# Shaping a nanobody against a helix-turn-helix regulator

The target is a helix-turn-helix transcriptional regulator from the Terrabacteria group. The site is a largely helical surface where acidic side chains lie among hydrophobic ones.

Target sequence: MSIILRLDRVMADRKISLNDLAEQVGIANVNLSKIKTGKISAIRFSTLEAICDILDCQPGDILEYKREDKKRNNSDEQDMNNKDE

Starting nanobody: EVQLVESGGGLVQPGGSLRLSCAASGFKFSISRISWVRQAPGKGLEWIGRIAIQGTTEYNPSLKSLVTISRDNSKNTLYLQMNSLRAEDTATYYCARPKPGSYPFYPDVDAFEYWGQGTTVTVSS

Backbone model:
């Protein structure tokens, strides 16, 4: 997925737990966990708005576009020192 | 038990200043969003503003130049500094904690779950 979710980083910076954030947002812990781990394909604007308001951040702090690099081919060469987080 | 207790109200002269306090207990104050809200006699609730987890403040645009919100997490206390007070600022001032998932920024009674008892500010010459 070329859209990368960075909720984990923001939550760590704010020292807020998954449980506390989910409670304040008003969603189930499992749903917030999927957002935190990037295991989603969509996020409601209402959820994003709530997260941004609670964490005192902007959508761009949570959402990052990374263009996938197709320069690597099918070769066995694997030097993956710097993975996108 | 969630508790919010306002203090610091009283009688002030026009042009004067006053600092209100909201003592909080029974919840994780440092990660909570607590608003200041006021109600003038015979009027509806008016949202004043809030301070966010990182210290960013948001204010009602009509009051922005008159108020400053701050907090001290070590004392679990929220503050409202009011300056250049006028008679129309006479009101009961509350701190309030919103319901989980209660957005938008412009709240009514249903947006807030816990309220303090309020502290009364009277601005009179």
């Amino acid at each position: 997925m070329s859209i990368i979710l960075r909720l984990d980083r923001v939550m760590a910076d704010r020292k807020i737990s998954l449980n506390d954030l989910a409670e304040q947002v008003g969603i189930a812990n499992v749903n917030l966990s999927k957002i935190k781990t990037g295991k989603i394909s969509a996020i409601r604007f209402s959820t994003l708005e709530a997260i941004c308001d609670i964490l005192d951040c902007q959508p761009g702090d949570i959402l990052e576009y990374k263009r996938e690099d197709k320069k690597r081919n099918n070769s066995d060469e694997q030097d993956m020192n710097n993975k996108d987080e | 038990e969630v508790q919010l207790v306002e203090s610091g109200g009283g009688l002030v002269q026009p042009g004067g200043s006053l600092r209100l306090s909201c003592a909080a207990s029974g919840f994780k104050f440092s990660i909570s969003r607590i608003s200041w809200v006021r109600q003038a006699p015979g009027k509806g609730l008016e949202w004043i503003g809030r301070i966010a987890i990182q210290g960013t403040t948001e204010y009602n645009p009509s009051l922005k130049s008159l108020v400053t919100i701050s907090r001290d997490n070590s004392k679990n206390t929220l503050y409202l500094q009011m300056n250049s007070l006028r008679a129309e600022d006479t009101a009961t001032y509350y701190c309030a904690r919103p319901k989980p998932g209660s957005y938008p920024f412009y709240p009514d009674v249903d947006a807030f779950e816990y309220w303090g008892q309020g502290t009364t500010v009277t601005v009179s010459s």

All structures and binding effects here are computed, and none has been checked by experiment. Residues are numbered sequentially along each chain, without an antibody numbering scheme.

The nanobody reaches the target with three loops, CDR1, CDR2 and CDR3. Each round swaps binder residues in the reference, the best design so far, and a swap carries forward only if its variant becomes the new reference.

## Round 1

Q: Binder Arg50 forms a salt bridge with target Asp53, and binder Tyr103 rests against target Ala50, Asp53 and Ile54. What happens with tyrosine in place of Arg50 and arginine in place of Tyr103?

A: A large predicted gain makes this the reference. Tyr50 only grazes target Asp53, while Arg103 bridges to target Glu49 and Asp53. Binder Pro100 meets target Glu23, and binder Glu58 no longer sits near the like-charged Asp53. Better charge placement may help, but neither swap can be credited alone.

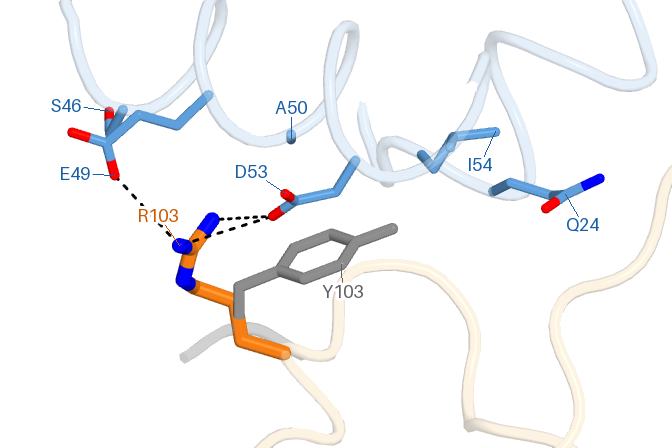
Arginine (new, orange) in place of Tyr103 (old, gray), with target residues including Glu49 and Asp53 in blue. The close-ups each come from a single predicted structure, whose polar contacts are dashed; the text follows the consensus of the predictions, so the two can differ.

## Round 2

Q: Binder Arg33 leans on target Ile54. How does lysine fare in its place?

A: It ranks lower. Lys33 makes a salt bridge with target Asp53 but leaves Ile54, suggesting that charge alone cannot replace arginine's fit.

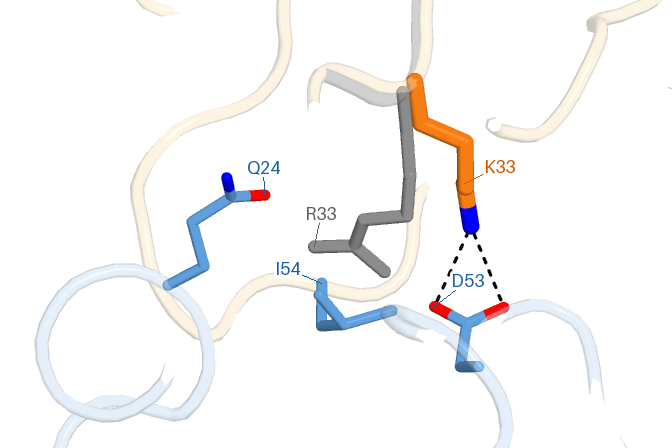
Lysine in place of Arg33, near target Asp53 and Ile54.

## Round 3

Q: Binder Arg103 pairs with target Glu49 and Asp53. What does glycine do in its place?

A: The variant is predicted to bind worse. Gly103 makes no lasting contact, and binder Pro100 loses target Glu23. Removing the side chain probably costs contact and loosens CDR3.

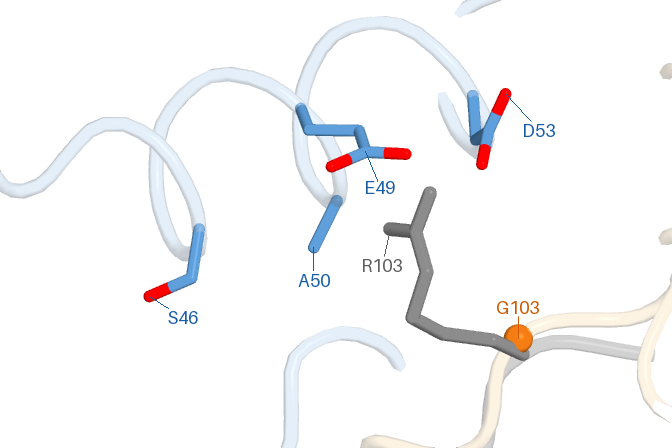
Glycine in place of Arg103, near target Glu49 and Asp53.

## Round 4

Q: Binder Lys28 forms a salt bridge with target Asp20, and binder Arg33 touches target Ile54. What about methionine in place of Lys28 and tyrosine in place of Arg33?

A: The pair ranks far worse. Tyr33 keeps the Ile54 contact, while Met28 only brushes Asp20. The missing salt bridge is a plausible cause, though tyrosine may contribute.

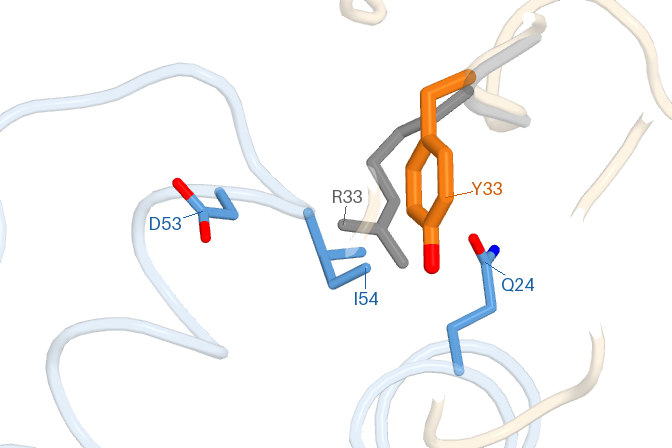
Tyrosine in place of Arg33, near target Asp53 and Ile54.

## Round 5

Q: Binder Ile31 nestles against target Ile16 and Asp20, with a backbone hydrogen bond to target Gln24. What follows from serine in its place?

A: The predicted loss is large, and the binder has no reliable modeled position. Small, polar serine probably cannot supply isoleucine's hydrophobic packing.

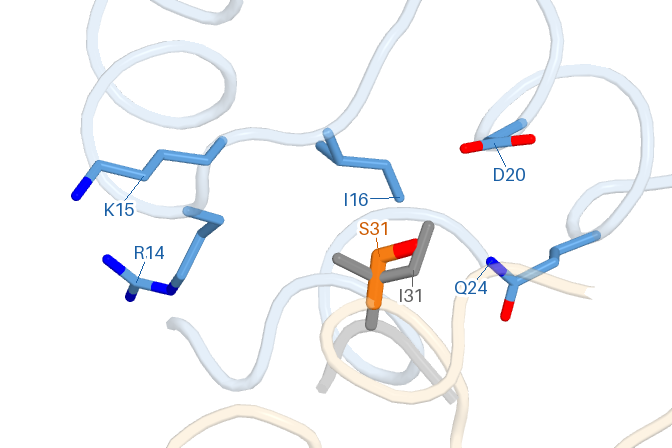
Serine in place of Ile31, near target Ile16, Asp20 and Gln24.

## Round 6

Q: Binder Gly101 hydrogen-bonds to target Gln24, backbone to backbone, and binder Phe105 lies against target Asp53. How do aspartate in place of Gly101 and leucine in place of Phe105 fare?

A: They rank far lower, leaving the complex uncertain. Aspartate may crowd a close backbone approach and add charge near an acidic surface, or the aromatic ring may be missed.

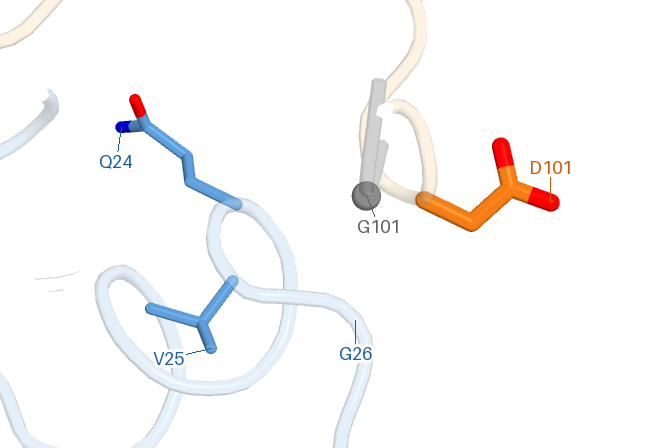
Aspartate in place of Gly101, near target Gln24, Val25 and Gly26.

## Round 7

Q: Binder Arg33 contacts target Ile54, and binder Ile53 contacts target Arg14 and Leu55. What comes of asparagine in place of Arg33 and leucine in place of Ile53?

A: The combination is computed to be unfavorable. Asn33 hydrogen-bonds to the backbone of target Ile54, and Leu53 retains only Arg14. Reduced packing at either position could be responsible.

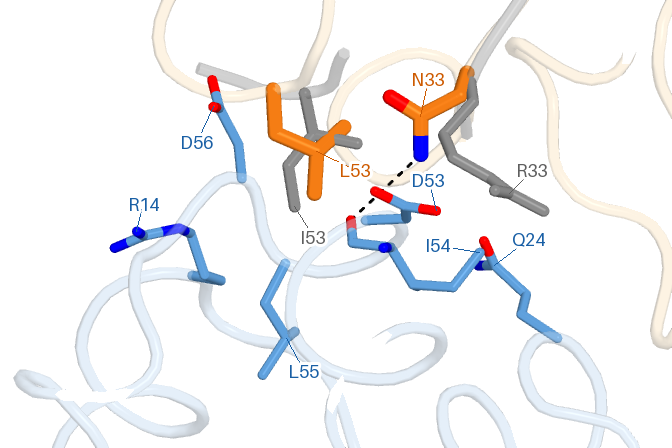
Asparagine in place of Arg33 and leucine in place of Ile53, near target Arg14, Ile54 and Leu55.

## Round 8

Q: Binder Thr56 hydrogen-bonds to target Asp56 through both backbone and side chain. What does tyrosine do in its place?

A: It ranks far worse, with no dependable placement on the target. Tyrosine's hydroxyl probably lies too far out to reproduce threonine's short-range bond.

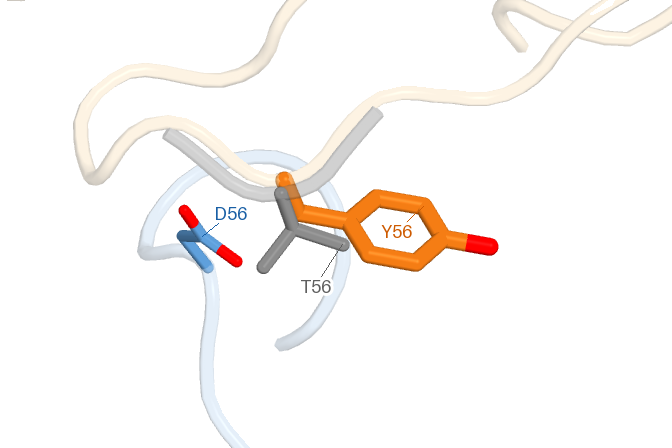
Tyrosine in place of Thr56, beside target Asp56.

## Round 9

Q: Binder Lys28 pairs with target Asp20, and binder Ala52 touches target Asp56. What happens with tyrosine in place of each?

A: This variant is predicted to bind far worse, and its contacts are uncertain. Lost charge at binder position 28 or a bulky ring at 52 could explain it.

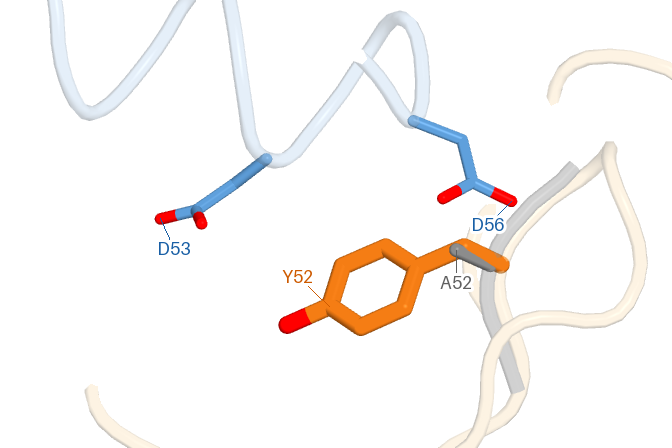
Tyrosine in place of Ala52, overlaid on the earlier design's pose, near target Asp53 and Asp56.

## Round 10

Q: Binder Ile31 contacts target Ile16, Asp20 and Gln24, while binder Gly55 makes a backbone hydrogen bond to target Asp56. What about tryptophan in place of Ile31 and alanine in place of Gly55?

A: A large predicted loss follows, without a trustworthy arrangement of the two proteins. Tryptophan may be too big, or alanine may strain a turn suited to glycine.

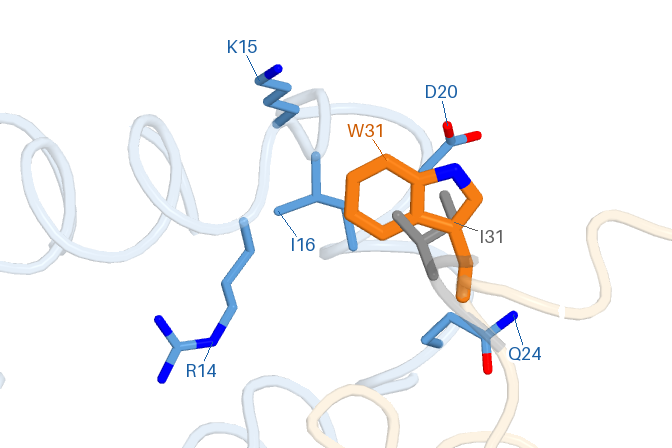
Tryptophan in place of Ile31, near target Ile16, Asp20 and Gln24.

## Round 11

Q: Binder Arg103 bridges to target Glu49 and Asp53. How does histidine fare in its place?

A: The ranking is essentially unchanged, and the reference keeps arginine. His103 only skims Asp53, so the contacts do not explain the tie. Given glycine's result, having a side chain here may matter more than the salt bridges.

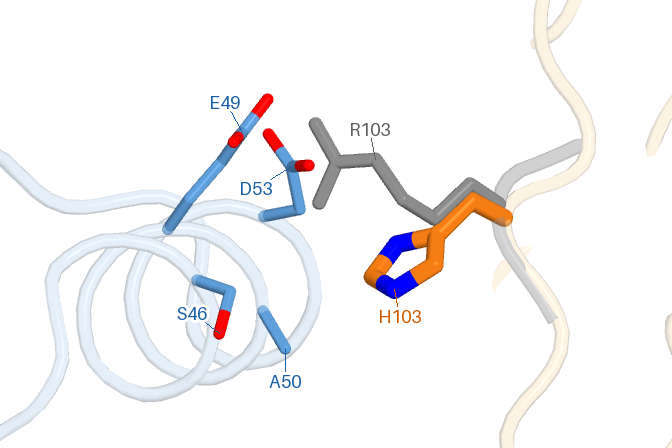
Histidine in place of Arg103, near target Glu49 and Asp53.

## Round 12

Q: Binder Ala52 sits against target Asp56. What follows from leucine in its place?

A: The variant ranks higher and becomes the reference. Leu52 reaches both target Asp53 and Asp56, and binder Phe105 gains contact with target Glu49. Leucine likely fills space that alanine leaves empty.

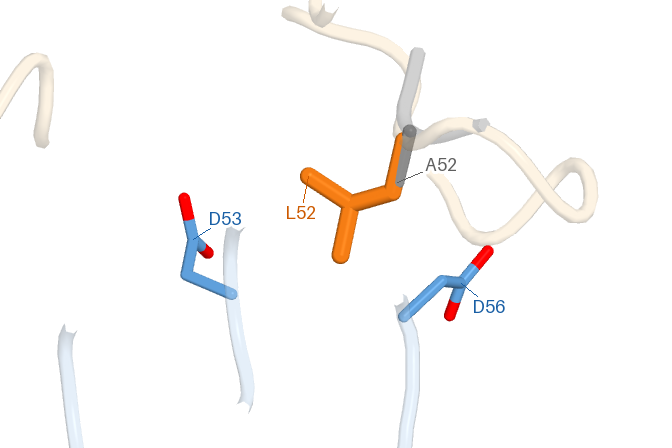
Leucine in place of Ala52, near target Asp53 and Asp56.

## Round 13

Q: Binder Leu52 touches target Asp53 and Asp56, and binder Ile53 touches target Arg14 and Leu55. What comes of arginine in place of Leu52 and leucine in place of Ile53?

A: Together they are computed to be strongly unfavorable. Arg52 forms salt bridges with both aspartates, but Leu53 makes only glancing contacts, and binder Gln54 and Gly55 lose their backbone bonds to target Asp56. Disturbing CDR2 appears to outweigh the new charge pairs, whichever swap causes it.

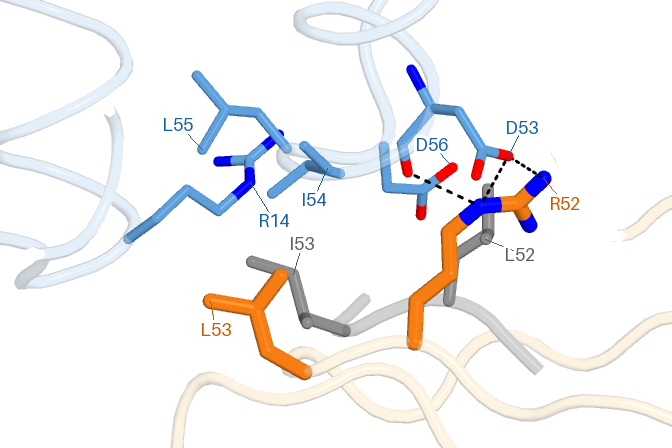
Arginine in place of Leu52 and leucine in place of Ile53, near target Arg14, Asp53 and Asp56.

## Round 14

Q: Binder Arg33 now touches target Ile54 and pairs with target Asp53, while binder Ile53 meets target Arg14 and Leu55. How do tyrosine in place of Arg33 and methionine in place of Ile53 fare?

A: They rank worse. Met53 keeps both contacts and adds target Ile54, but Tyr33 touches only Ile54. Binder Tyr50 loses a hydrogen bond to Asp53, and binder Phe105 leaves target Glu49. Losing the interactions around Asp53 may be the main cost.

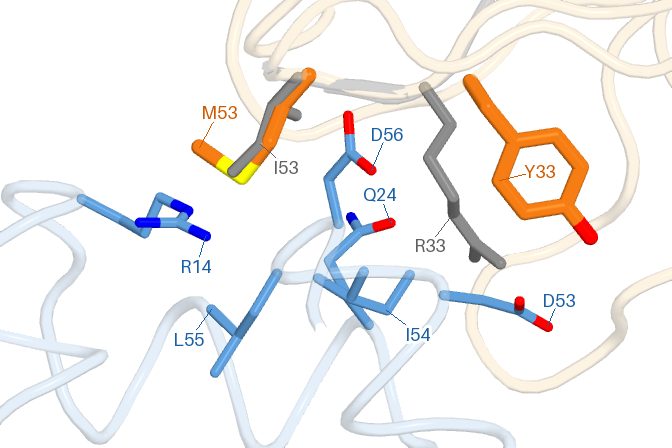
Tyrosine in place of Arg33 and methionine in place of Ile53, near target Arg14, Asp53 and Ile54.

## Round 15

Q: Binder Ile31 meets target Ile16, Asp20 and Gln24, and the backbone of binder Gly55 bonds to target Asp56. What happens with alanine in place of Ile31 and proline in place of Gly55?

A: The design ranks far lower, and no convincing complex emerges. Alanine offers less packing surface, and proline lacks a backbone hydrogen to donate, so either could be to blame.

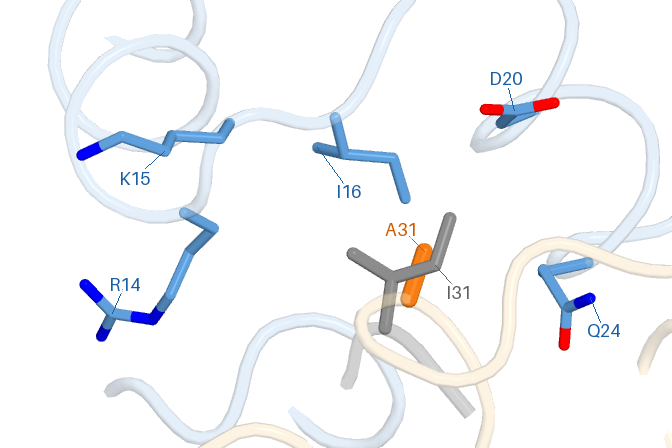
Alanine in place of Ile31, near target Ile16, Asp20 and Gln24.

## Round 16

Q: Binder Tyr50 and Thr56 hydrogen-bond to target Asp53 and Asp56, respectively. What about leucine in place of Tyr50 and valine in place of Thr56?

A: The result is a large predicted loss. Leu50 has no stable contact, Val56 touches Asp56 without bonding, and binder Arg33 and Leu52 lose Asp53, although binder Arg103 gains a salt bridge to it. One or both missing hydroxyls probably matter.

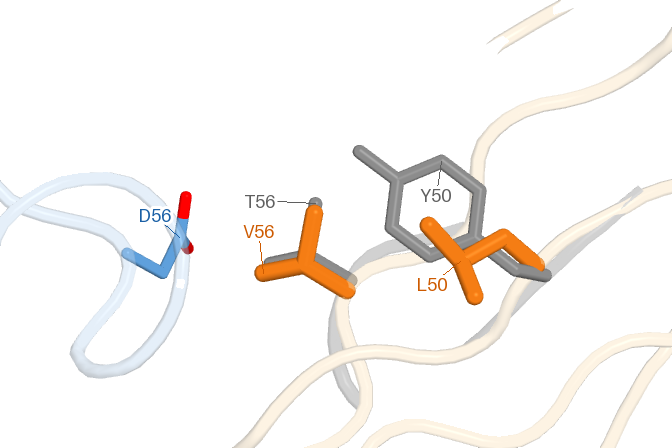
Leucine in place of Tyr50 and valine in place of Thr56, with target Asp56 and the old binder overlaid on the new pose.

## Round 17

Q: Binder Ser32 has no consistent contact with the target. What does histidine do in its place?

A: The variant is predicted to bind better and becomes the reference. His32 lies against target Gln24, its ring probably spanning a gap that serine cannot.

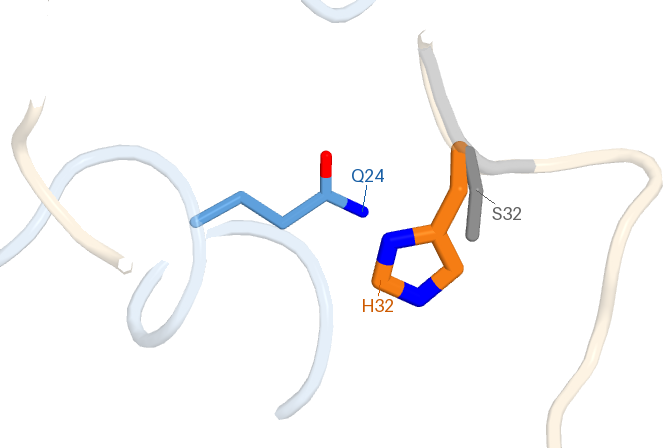
Histidine in place of Ser32, beside target Gln24.

## The best design

The best design ranks far higher than the start, and its interface is modeled with confidence. It carries histidine in place of Ser32, tyrosine in place of Arg50, leucine in place of Ala52 and arginine in place of Tyr103.

Final sequence: EVQLVESGGGLVQPGGSLRLSCAASGFKFSIHRISWVRQAPGKGLEWIGYILIQGTTEYNPSLKSLVTISRDNSKNTLYLQMNSLRAEDTATYYCARPKPGSRPFYPDVDAFEYWGQGTTVTVSS

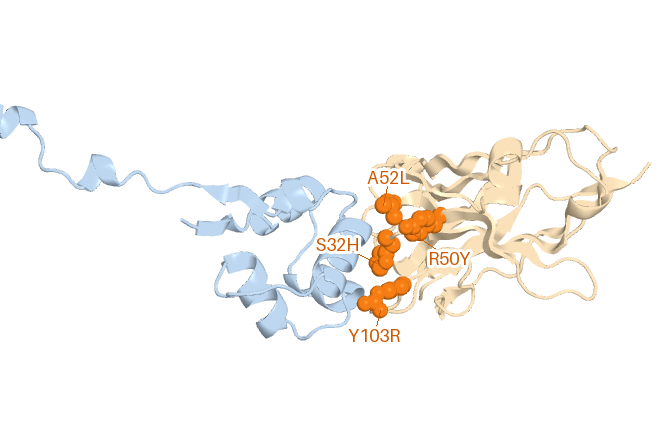
The final complex, with the target pale blue, the binder pale orange and side chains that differ from the start as orange spheres.

## What this target wants

In CDR1, the predictions favor hydrophobic Ile31 against target Ile16, a histidine at 32 against target Gln24, and Arg33 across target Asp53 and Ile54. Keeping positive Lys28 beside target Asp20 also looks useful, though it changes only in paired swaps.

In CDR2, they favor aliphatic Leu52 and Ile53 for packing, Tyr50's hydroxyl near target Asp53, and Gln54, Gly55 and Thr56 hydrogen-bonding to target Asp56. In CDR3, they favor keeping small Gly101 and aromatic Phe105, tested only together, with arginine or histidine at 103.

They argue against serine at binder position 31, tyrosine at 56 and glycine at 103. Even on this acidic surface, added salt bridges are not favored when they come at the expense of close packing or CDR2's backbone hydrogen bonds.